The target is the phosphatase-like domain of a beta-lactamase hydrolase-like protein from Hyphomicrobiales bacteria. Its site brings together a strand near the N-terminus, a loop leading into a central helix, and the C-terminal helix.

The target sequence is MNINRIADDFAVSPQISPEDVAAVKAAGYKSIICNRPDGEDMGQPEAEIIARAAEAAGLPFRHIPVVSGNITMNDLTDMAAALKELPGPVFAYCRSGGRCTNLYGAIRDRGL

The binder is an antibody Fv, whose heavy and light chains start out as VH: EVQLVESGGGLIQPGGSLRLSCAASGLTLSKYWMSWVRQAPGKGLEWVSVIYQAGSAEYADSVKGRFTISRDNSKNTLYLQMNSLRAEDTAVYYCARFSPPDGSWGQGTLVTVSS VL: DIQMTQSPSSLSASVGDRVTITCQASQDISFLLNWYQQKPGKAPKLLIYDADKLATGVPSRFSGSGSGTDFTFTISSLQPEDIATYYCQQSLQIPRTFGQGTRLEIK

Backbone model:
Amino acid sequence: MNINRIADDFAVSPQISPEDVAAVKAAGYKSIICNRPDGEDMGQPEAEIIARAAEAAGLPFRHIPVVSGNITMNDLTDMAAALKELPGPVFAYCRSGGRCTNLYGAIRDRGL
Amino acid sequence: EVQLVESGGGLIQPGGSLRLSCAASGLTLSKYWMSWVRQAPGKGLEWVSVIYQAGSAEYADSVKGRFTISRDNSKNTLYLQMNSLRAEDTAVYYCARFSPPDGSWGQGTLVTVSS
Amino acid sequence: DIQMTQSPSSLSASVGDRVTITCQASQDISFLLNWYQQKPGKAPKLLIYDADKLATGVPSRFSGSGSGTDFTFTISSLQPEDIATYYCQQSLQIPRTFGQGTRLEIK
């Protein structure tokens, strides 16, 4: 599992499996965000499956799906609210981690 | 007032190495994504690299493996280590923070790679 | 990578003219587009962010519009100090990419 730390309180990753949630918790992350819409690739775990694994591990989970290449202001607002509400450090994933990184950067650039 | 001041540019032969510096005042570099952007003479702007708050970095394909961005938080200074320089690396190099409504850019430092 | 294509590559206009520059992204970038002004020998200066918002201290004769893939930058009444090269830049993703630039001259 490849974790890319963007800030002290925020890291990103490619798609994870339910089995990866234990390792995310063990690495010290306190919540999980999925930025990937369901159904992008064959064999992609649904966000709900990851959410149930996170819940079982005691990690709050938020699904904020963002369409690749089409980030909206609502996406930024929702993500910013989640980053304020969820216990940190926060672990976010999408297909490659790129969407998560771009969302975080856009929020910080705008002082959200 | 935010000020970004680049230095370390100069004339170097192909294959050589050079380290650029960007001294910052009026902002704490470690709180922001910081980038290097270059501009070849008479040409447009090309993004080169970014360093994130935690110190991880991304690079343009054209410089990957040859350039390294880094930051010294105690000096509030951004660096670009450029190795294996090529003629096509000739450019003015800017350090920049892409933050609306007030983007911050230095005035740039010229790197010339010539035999 | 997202390719940004500006047009025209250069133009010449008279003081007082309306000037329009266009920028096209190779994929949908929503509203995440900036416009920069660069005068000879100077660093770029942010004029427009998020497609249509003026940066701090920028005169109201500058404006931007568009979303998705097609964007327009307008100077409503050209002034002599507006001689510069103008660049669009997408802020959706890394690598940040710029248009090729539009060199603006006064007749």

Residues are numbered sequentially along each chain, with no antibody numbering scheme. Binder residues are marked heavy or light. All structures and binding effects here are computed, not measured. Each candidate is made from the current lead and compared with it, beginning with the starting design.

Heavy S99 grazes target D109, and light D28 grazes target G69 and N70. If I introduce heavy S99Y and light D28L, does predicted binding go down? Yes, it drops sharply, and the candidate has no reliable bound structure. Both swaps add bulk, but the faint original contacts do not explain so large a loss.

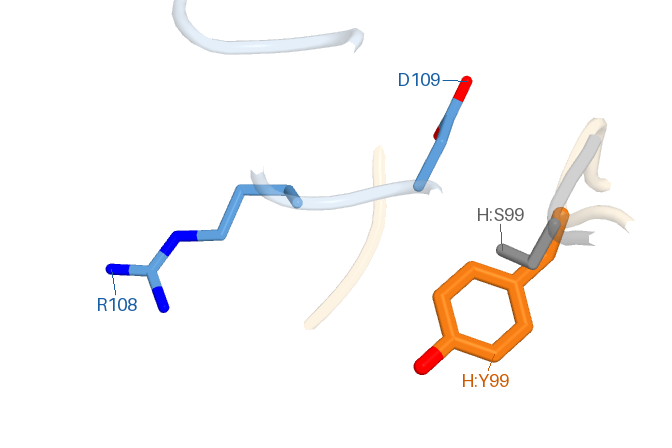
Heavy S99Y is shown near target R108 and D109, with the old side chain gray, the new one orange and target residues blue. In every panel, a dashed line is a polar contact in that particular model; the text follows the consensus of the predictions, so the two can differ.

Light D50 forms a salt bridge with target R110, and light R96 forms one with target D109. How does predicted affinity change with light D50K and R96N? It falls steeply, and the antibody cannot be placed with confidence. Lysine would set a positive charge against R110, while asparagine offers D109 no countercharge, so losing both ion pairs is a likely cause.

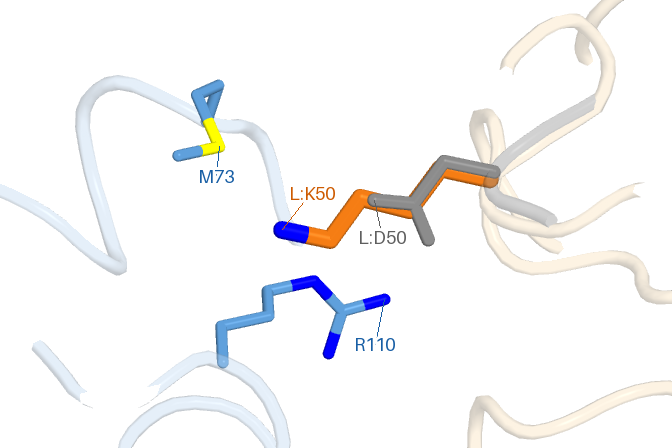
Light D50K, laid onto the lead's pose, is shown with target M73 and R110.

Heavy W33 rests on target I6, T101 and G105. Heavy A54 lies against target R5, I6 and A7, sharing a backbone hydrogen bond with I6, and light L32 contacts target I71. Do heavy W33R, heavy A54G and light L32F compromise predicted recognition? Yes, severely, leaving no dependable binding mode. Arginine lacks tryptophan's broad ring, glycine removes a methyl group, and phenylalanine needs extra room. Any of these could be responsible.

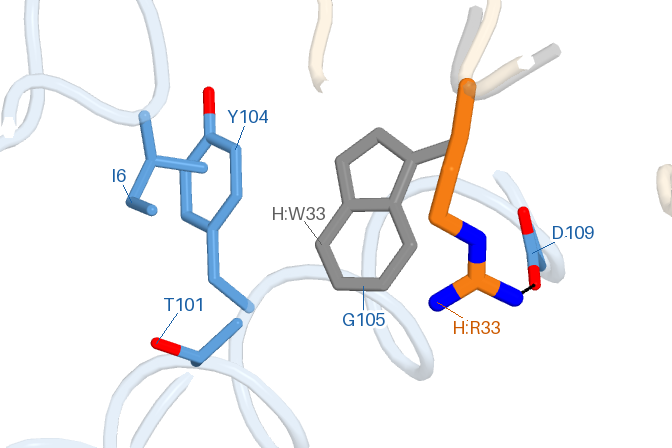
Heavy W33R is shown with target I6, T101, Y104, G105 and D109.

Heavy F98 brushes target D109, light F31 leans on target T72 and M73, and light D50 pairs with target R110. Do heavy F98W, light F31W and light D50P sacrifice predicted binding strength? Yes, a great deal, and the bound arrangement becomes uncertain. Proline removes the acid facing R110 and constrains the backbone, though the two larger rings may also fit poorly.

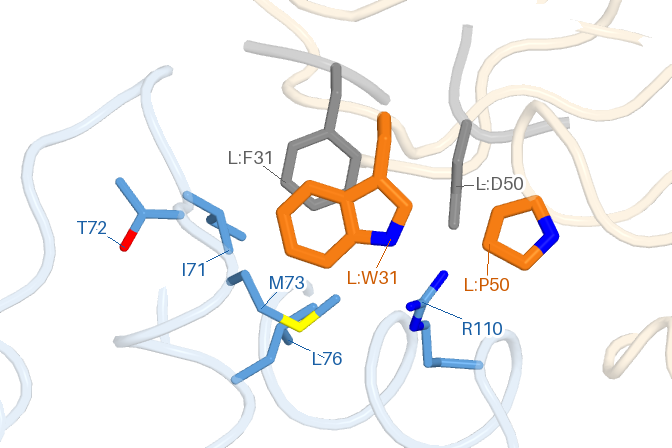
Light F31W and D50P are shown with target I71, T72, M73, L76 and R110.

Light L92 contacts target G69 and I71 and hydrogen-bonds through its backbone to target N102, while light R96 pairs with target D109. Do light L92I and R96G raise, lower or preserve predicted binding? They lower it greatly, with no trustworthy complex to inspect. Glycine cannot form the salt bridge, which seems a likelier cause than exchanging leucine for its isomer, although the two are not tested apart.

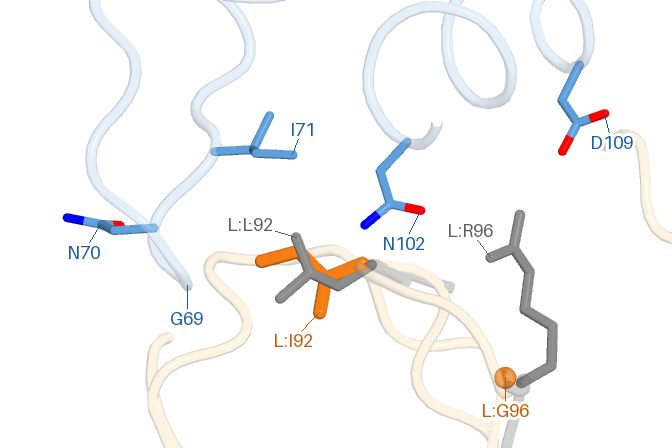
Light L92I and R96G, laid onto the lead's pose, are shown with target G69, N70, I71, N102 and D109.

Heavy P100 sits against target D109, and heavy G103 has no lasting target contact. What is the verdict on heavy P100N and G103D: tighter, looser or the same predicted binding? Tighter, so this candidate becomes the current lead. Heavy N100 still touches D109 and adds a backbone-to-backbone hydrogen bond with it. Unlike proline, asparagine has a backbone NH and lets the loop adjust, which may permit that bond. Heavy D103 makes no steady contact, but could contribute indirectly.

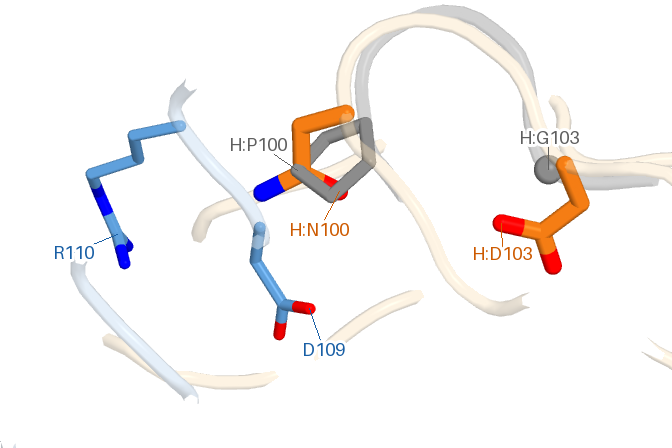
Heavy P100N and G103D are shown with target D109 and R110.

Heavy Y52 covers target I6 and T101, heavy S99 grazes target D109, and light L92 meets target G69 and I71. If I introduce heavy Y52G, heavy S99P and light L92A, does predicted binding go down? Yes, it drops a long way, and no convincing complex emerges. Glycine strips away an aromatic ring, alanine shortens another contact, and proline may distort heavy CDR3. Their shares of the loss cannot be separated.

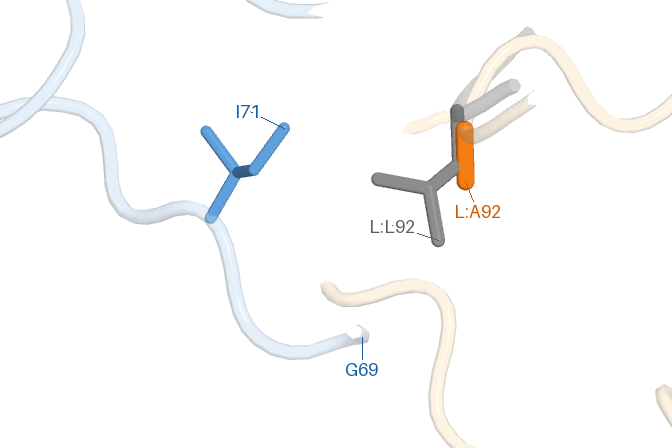
Light L92A, laid onto the lead's pose, is shown with target G69 and I71.

Heavy Q53 shares a backbone hydrogen bond with target I6 and touches target A7 and R108. Heavy S56 hydrogen-bonds to target N4 and the backbone of target R5. What happens to predicted affinity with heavy Q53L and S56D? It falls heavily, and the antibody's placement is unresolved. Aspartate ordinarily cannot donate a hydrogen bond as serine's hydroxyl does, and leucine brings a nonpolar tip near R108. Either might unsettle the hold on the strand.

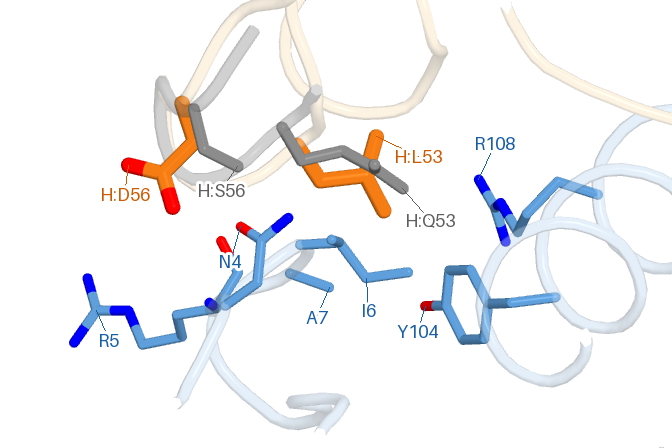
Heavy Q53L and S56D are shown with target N4, R5, I6, A7, Y104 and R108.

Heavy A54 nestles against target R5 through A7, light D50 pairs with target R110, and light Q93 skims target N102. Do heavy A54Y, light D50Y and light Q93P compromise predicted recognition? Yes, badly, with no credible bound structure. Tyrosine may be too large where alanine approaches the strand so closely. The R110 ion pair is also removed, and proline could disturb light CDR3.

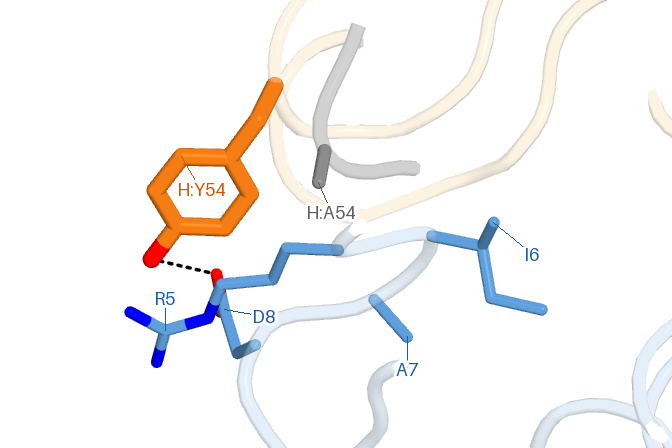
Heavy A54Y is shown with target R5, I6, A7 and D8.

In the current lead, heavy W33 spans target I6, T101, Y104 and G105. Heavy Q53 contacts target I6, A7 and R108, and heavy N100 bonds to the backbone of target D109. Do heavy W33R, Q53E and N100L sacrifice predicted binding strength? Yes, clearly, and the antibody shifts on the target.

Heavy R33 touches G105 and forms a salt bridge with D109. Heavy E53 forms one with R108 and hydrogen-bonds to Y104. Heavy L100 and light L32 meet target R110, which also gains a hydrogen bond from light S91. However, the swapped residues lose their backbone bonds to I6 and D109, light S30 loses its bond to target I71, and light F31 leaves target T72. The new ion pairs apparently cannot repay the lost ring packing and hydrogen bonds.

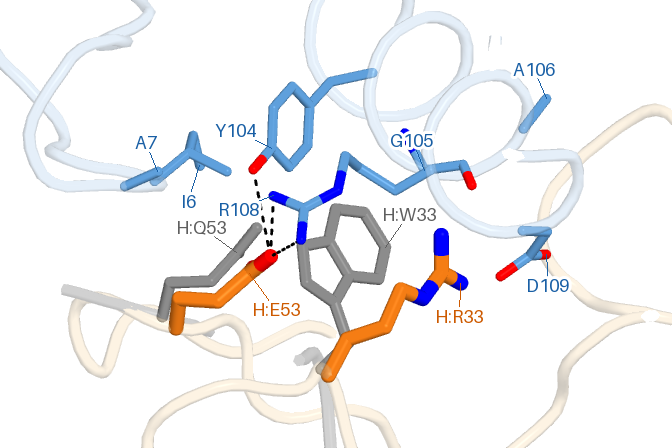
Heavy W33R and Q53E are shown with target I6, A7, Y104, G105, R108 and D109.

Heavy S56 hydrogen-bonds to target N4 and R5, heavy S99 grazes target D109, and light D28 grazes target G69 and N70. Do heavy S56T, heavy S99Y and light D28L raise, lower or preserve predicted binding? They raise it, and all three carry forward into the current lead. Heavy T56 retains a hydroxyl and the bond to the R5 backbone, though the N4 bond goes. Heavy Y99 now lies against D109 and light L28 against G69, plausibly filling out loose contacts.

These last two swaps fared very poorly in the starting design. Here they accompany heavy T56, N100 and D103, so their effect seems to depend on the surrounding sequence.

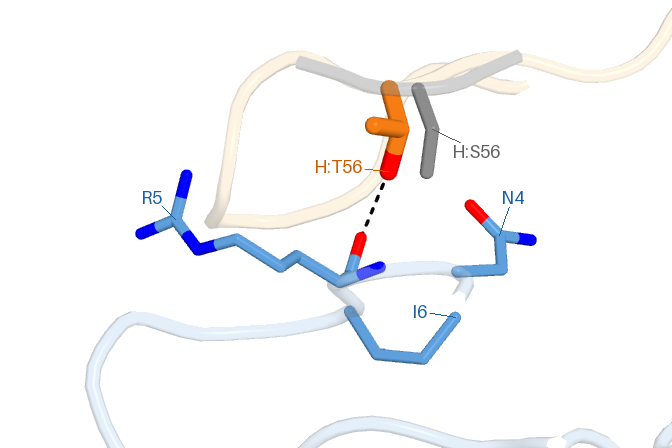
Heavy S56T is shown with target N4, R5 and I6.

Heavy Y52 rests on target I6 and T101, and light S30 hydrogen-bonds to the backbone of target I71. With heavy Y52L and light S30R, is predicted binding tighter, looser or the same? Much looser. Heavy L52 keeps I6 but loses T101, and heavy W33 also loses I6. Light R30 touches and hydrogen-bonds to target N70 in place of the I71 bond, and light L28 gains contact with N70 too. Leucine probably covers too little of the patch between strand and helix, while arginine may be too long to reproduce serine's close bond.

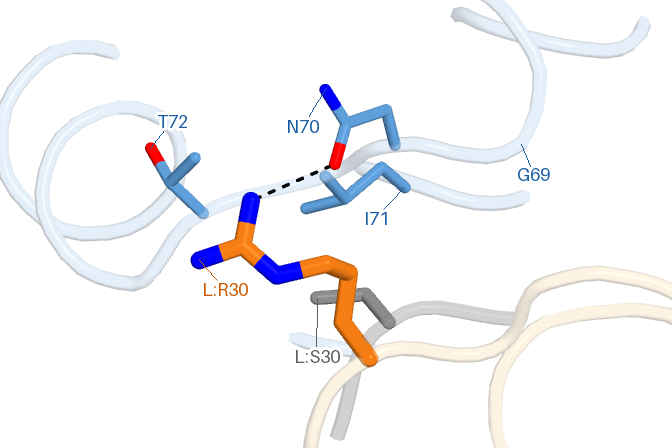
Light S30R is shown with target G69, N70, I71 and T72.

Heavy D102 has no lasting target contact, and light L92 now lies against target S68 and I71. If I introduce heavy D102S and light L92N, does predicted binding go down? No, it goes up, and this candidate becomes the current lead. Heavy S102 stays off the target, and light N92 only brushes target G69, I71 and N102. Meanwhile, light S30 gains a backbone-to-backbone hydrogen bond with G69. Asparagine may let the target loop settle closer, though removing the heavy-chain charge could also matter.

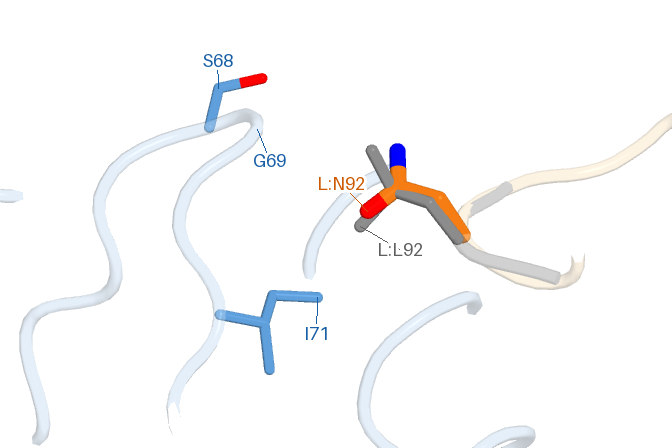
Light L92N is shown with target S68, G69 and I71.

Light L32 contacts target I71, while light S91 makes no steady target contact. How does predicted affinity respond to light L32I and S91P? It falls sharply. Light I32 still meets I71 and light P91 stays off the target, so the contacts do not explain the loss. Proline or the beta-branched isoleucine might strain the antibody's own loops.

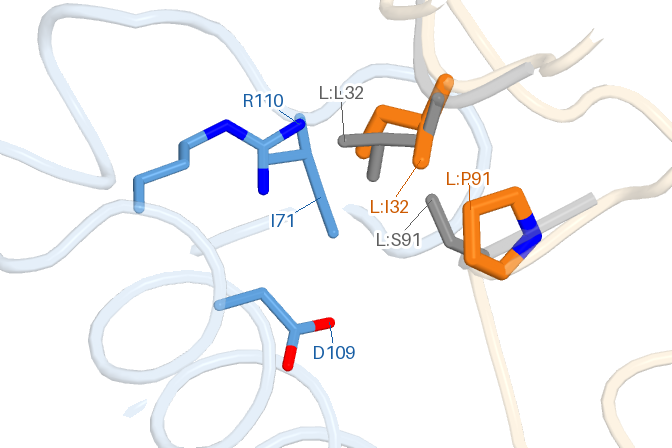
Light L32I and S91P are shown with target I71, D109 and R110.

Target D109 has a backbone hydrogen bond with heavy N100 and a salt bridge with light R96. Do heavy N100S and light R96Y compromise predicted recognition? Yes, profoundly, and no reliable binding mode remains. Serine could in principle keep a backbone bond, but tyrosine cannot supply a positive charge, making the lost salt bridge the likelier explanation.

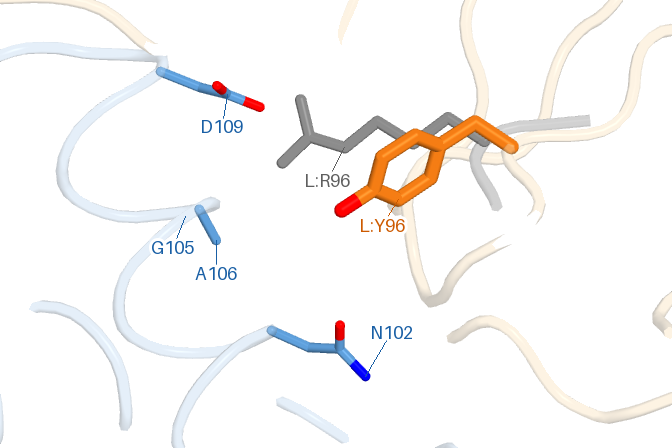
Light R96Y, laid onto the lead's pose, is shown with target N102, G105, A106 and D109.

Heavy W33 covers target I6, T101, Y104 and G105, and light D50 pairs with target R110. Do heavy W33E and light D50A sacrifice predicted binding strength? Yes, by a wide margin, and the complex cannot be modelled confidently. Glutamate puts an acid on a largely nonpolar patch near target D109, and alanine leaves R110 without its partner. Both probably cost something.

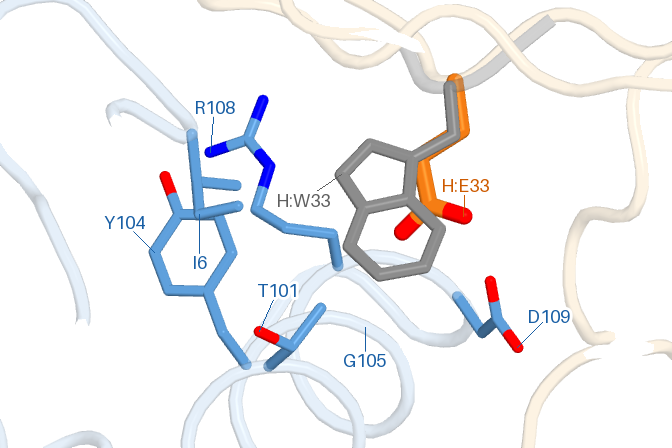
Heavy W33E, laid onto the lead's pose, is shown with target I6, T101, Y104, G105, R108 and D109.

The best design overall is the lead that gained heavy D102S and light L92N. It also carries heavy S56T, S99Y, P100N and G103D, plus light D28L. Its predicted binding is far better than that of the starting design, and its interface is modelled with confidence.

Its sequence is VH: EVQLVESGGGLIQPGGSLRLSCAASGLTLSKYWMSWVRQAPGKGLEWVSVIYQAGTAEYADSVKGRFTISRDNSKNTLYLQMNSLRAEDTAVYYCARFYNPSDSWGQGTLVTVSS VL: DIQMTQSPSSLSASVGDRVTITCQASQLISFLLNWYQQKPGKAPKLLIYDADKLATGVPSRFSGSGSGTDFTFTISSLQPEDIATYYCQQSNQIPRTFGQGTRLEIK

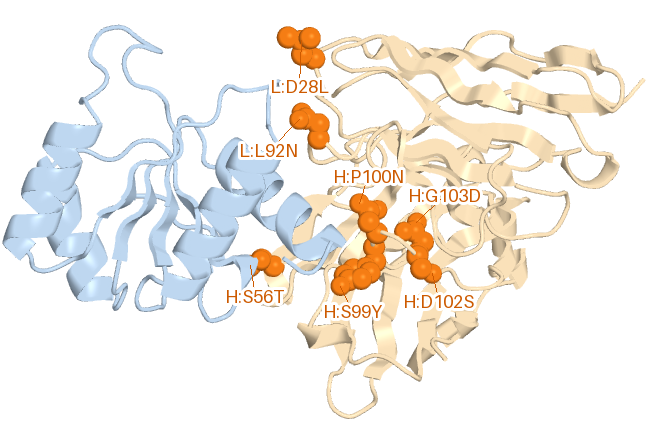
The whole final complex is shown with the target pale blue, the binder pale orange and side chains that differ from the start as orange spheres.

What does this target want from a binder? Since swaps always came in groups, each preference is an inference. The predictions favor aromatic rings at heavy W33 and Y52 over target I6 and the T101 to G105 stretch of helix. Along the target strand, they favor backbone bonds from heavy Q53 and the small heavy A54 to I6, with a hydroxyl at heavy 56 for the R5 backbone.

At the helix end, they favor opposite charges: light R96 for target D109 and light D50 for target R110. Heavy N100 adds a backbone bond to D109, and heavy Y99, in the final sequence context, lies across target D109 through G111. At the target loop, the favored set is a small light S30 bonding to the G69 and I71 backbones, nonpolar light L28, F31 and L32 against G69 through M73, and a polar light N92 alongside. The backbone of light I94 bonds to target N102.

The predictions argue against removing either salt bridge, replacing the heavy 33 and 52 rings with charged or smaller side chains, or giving up close backbone bonds for new ion pairs. New prolines in the binding loops also call for caution, since every candidate that gained one had much weaker predicted binding.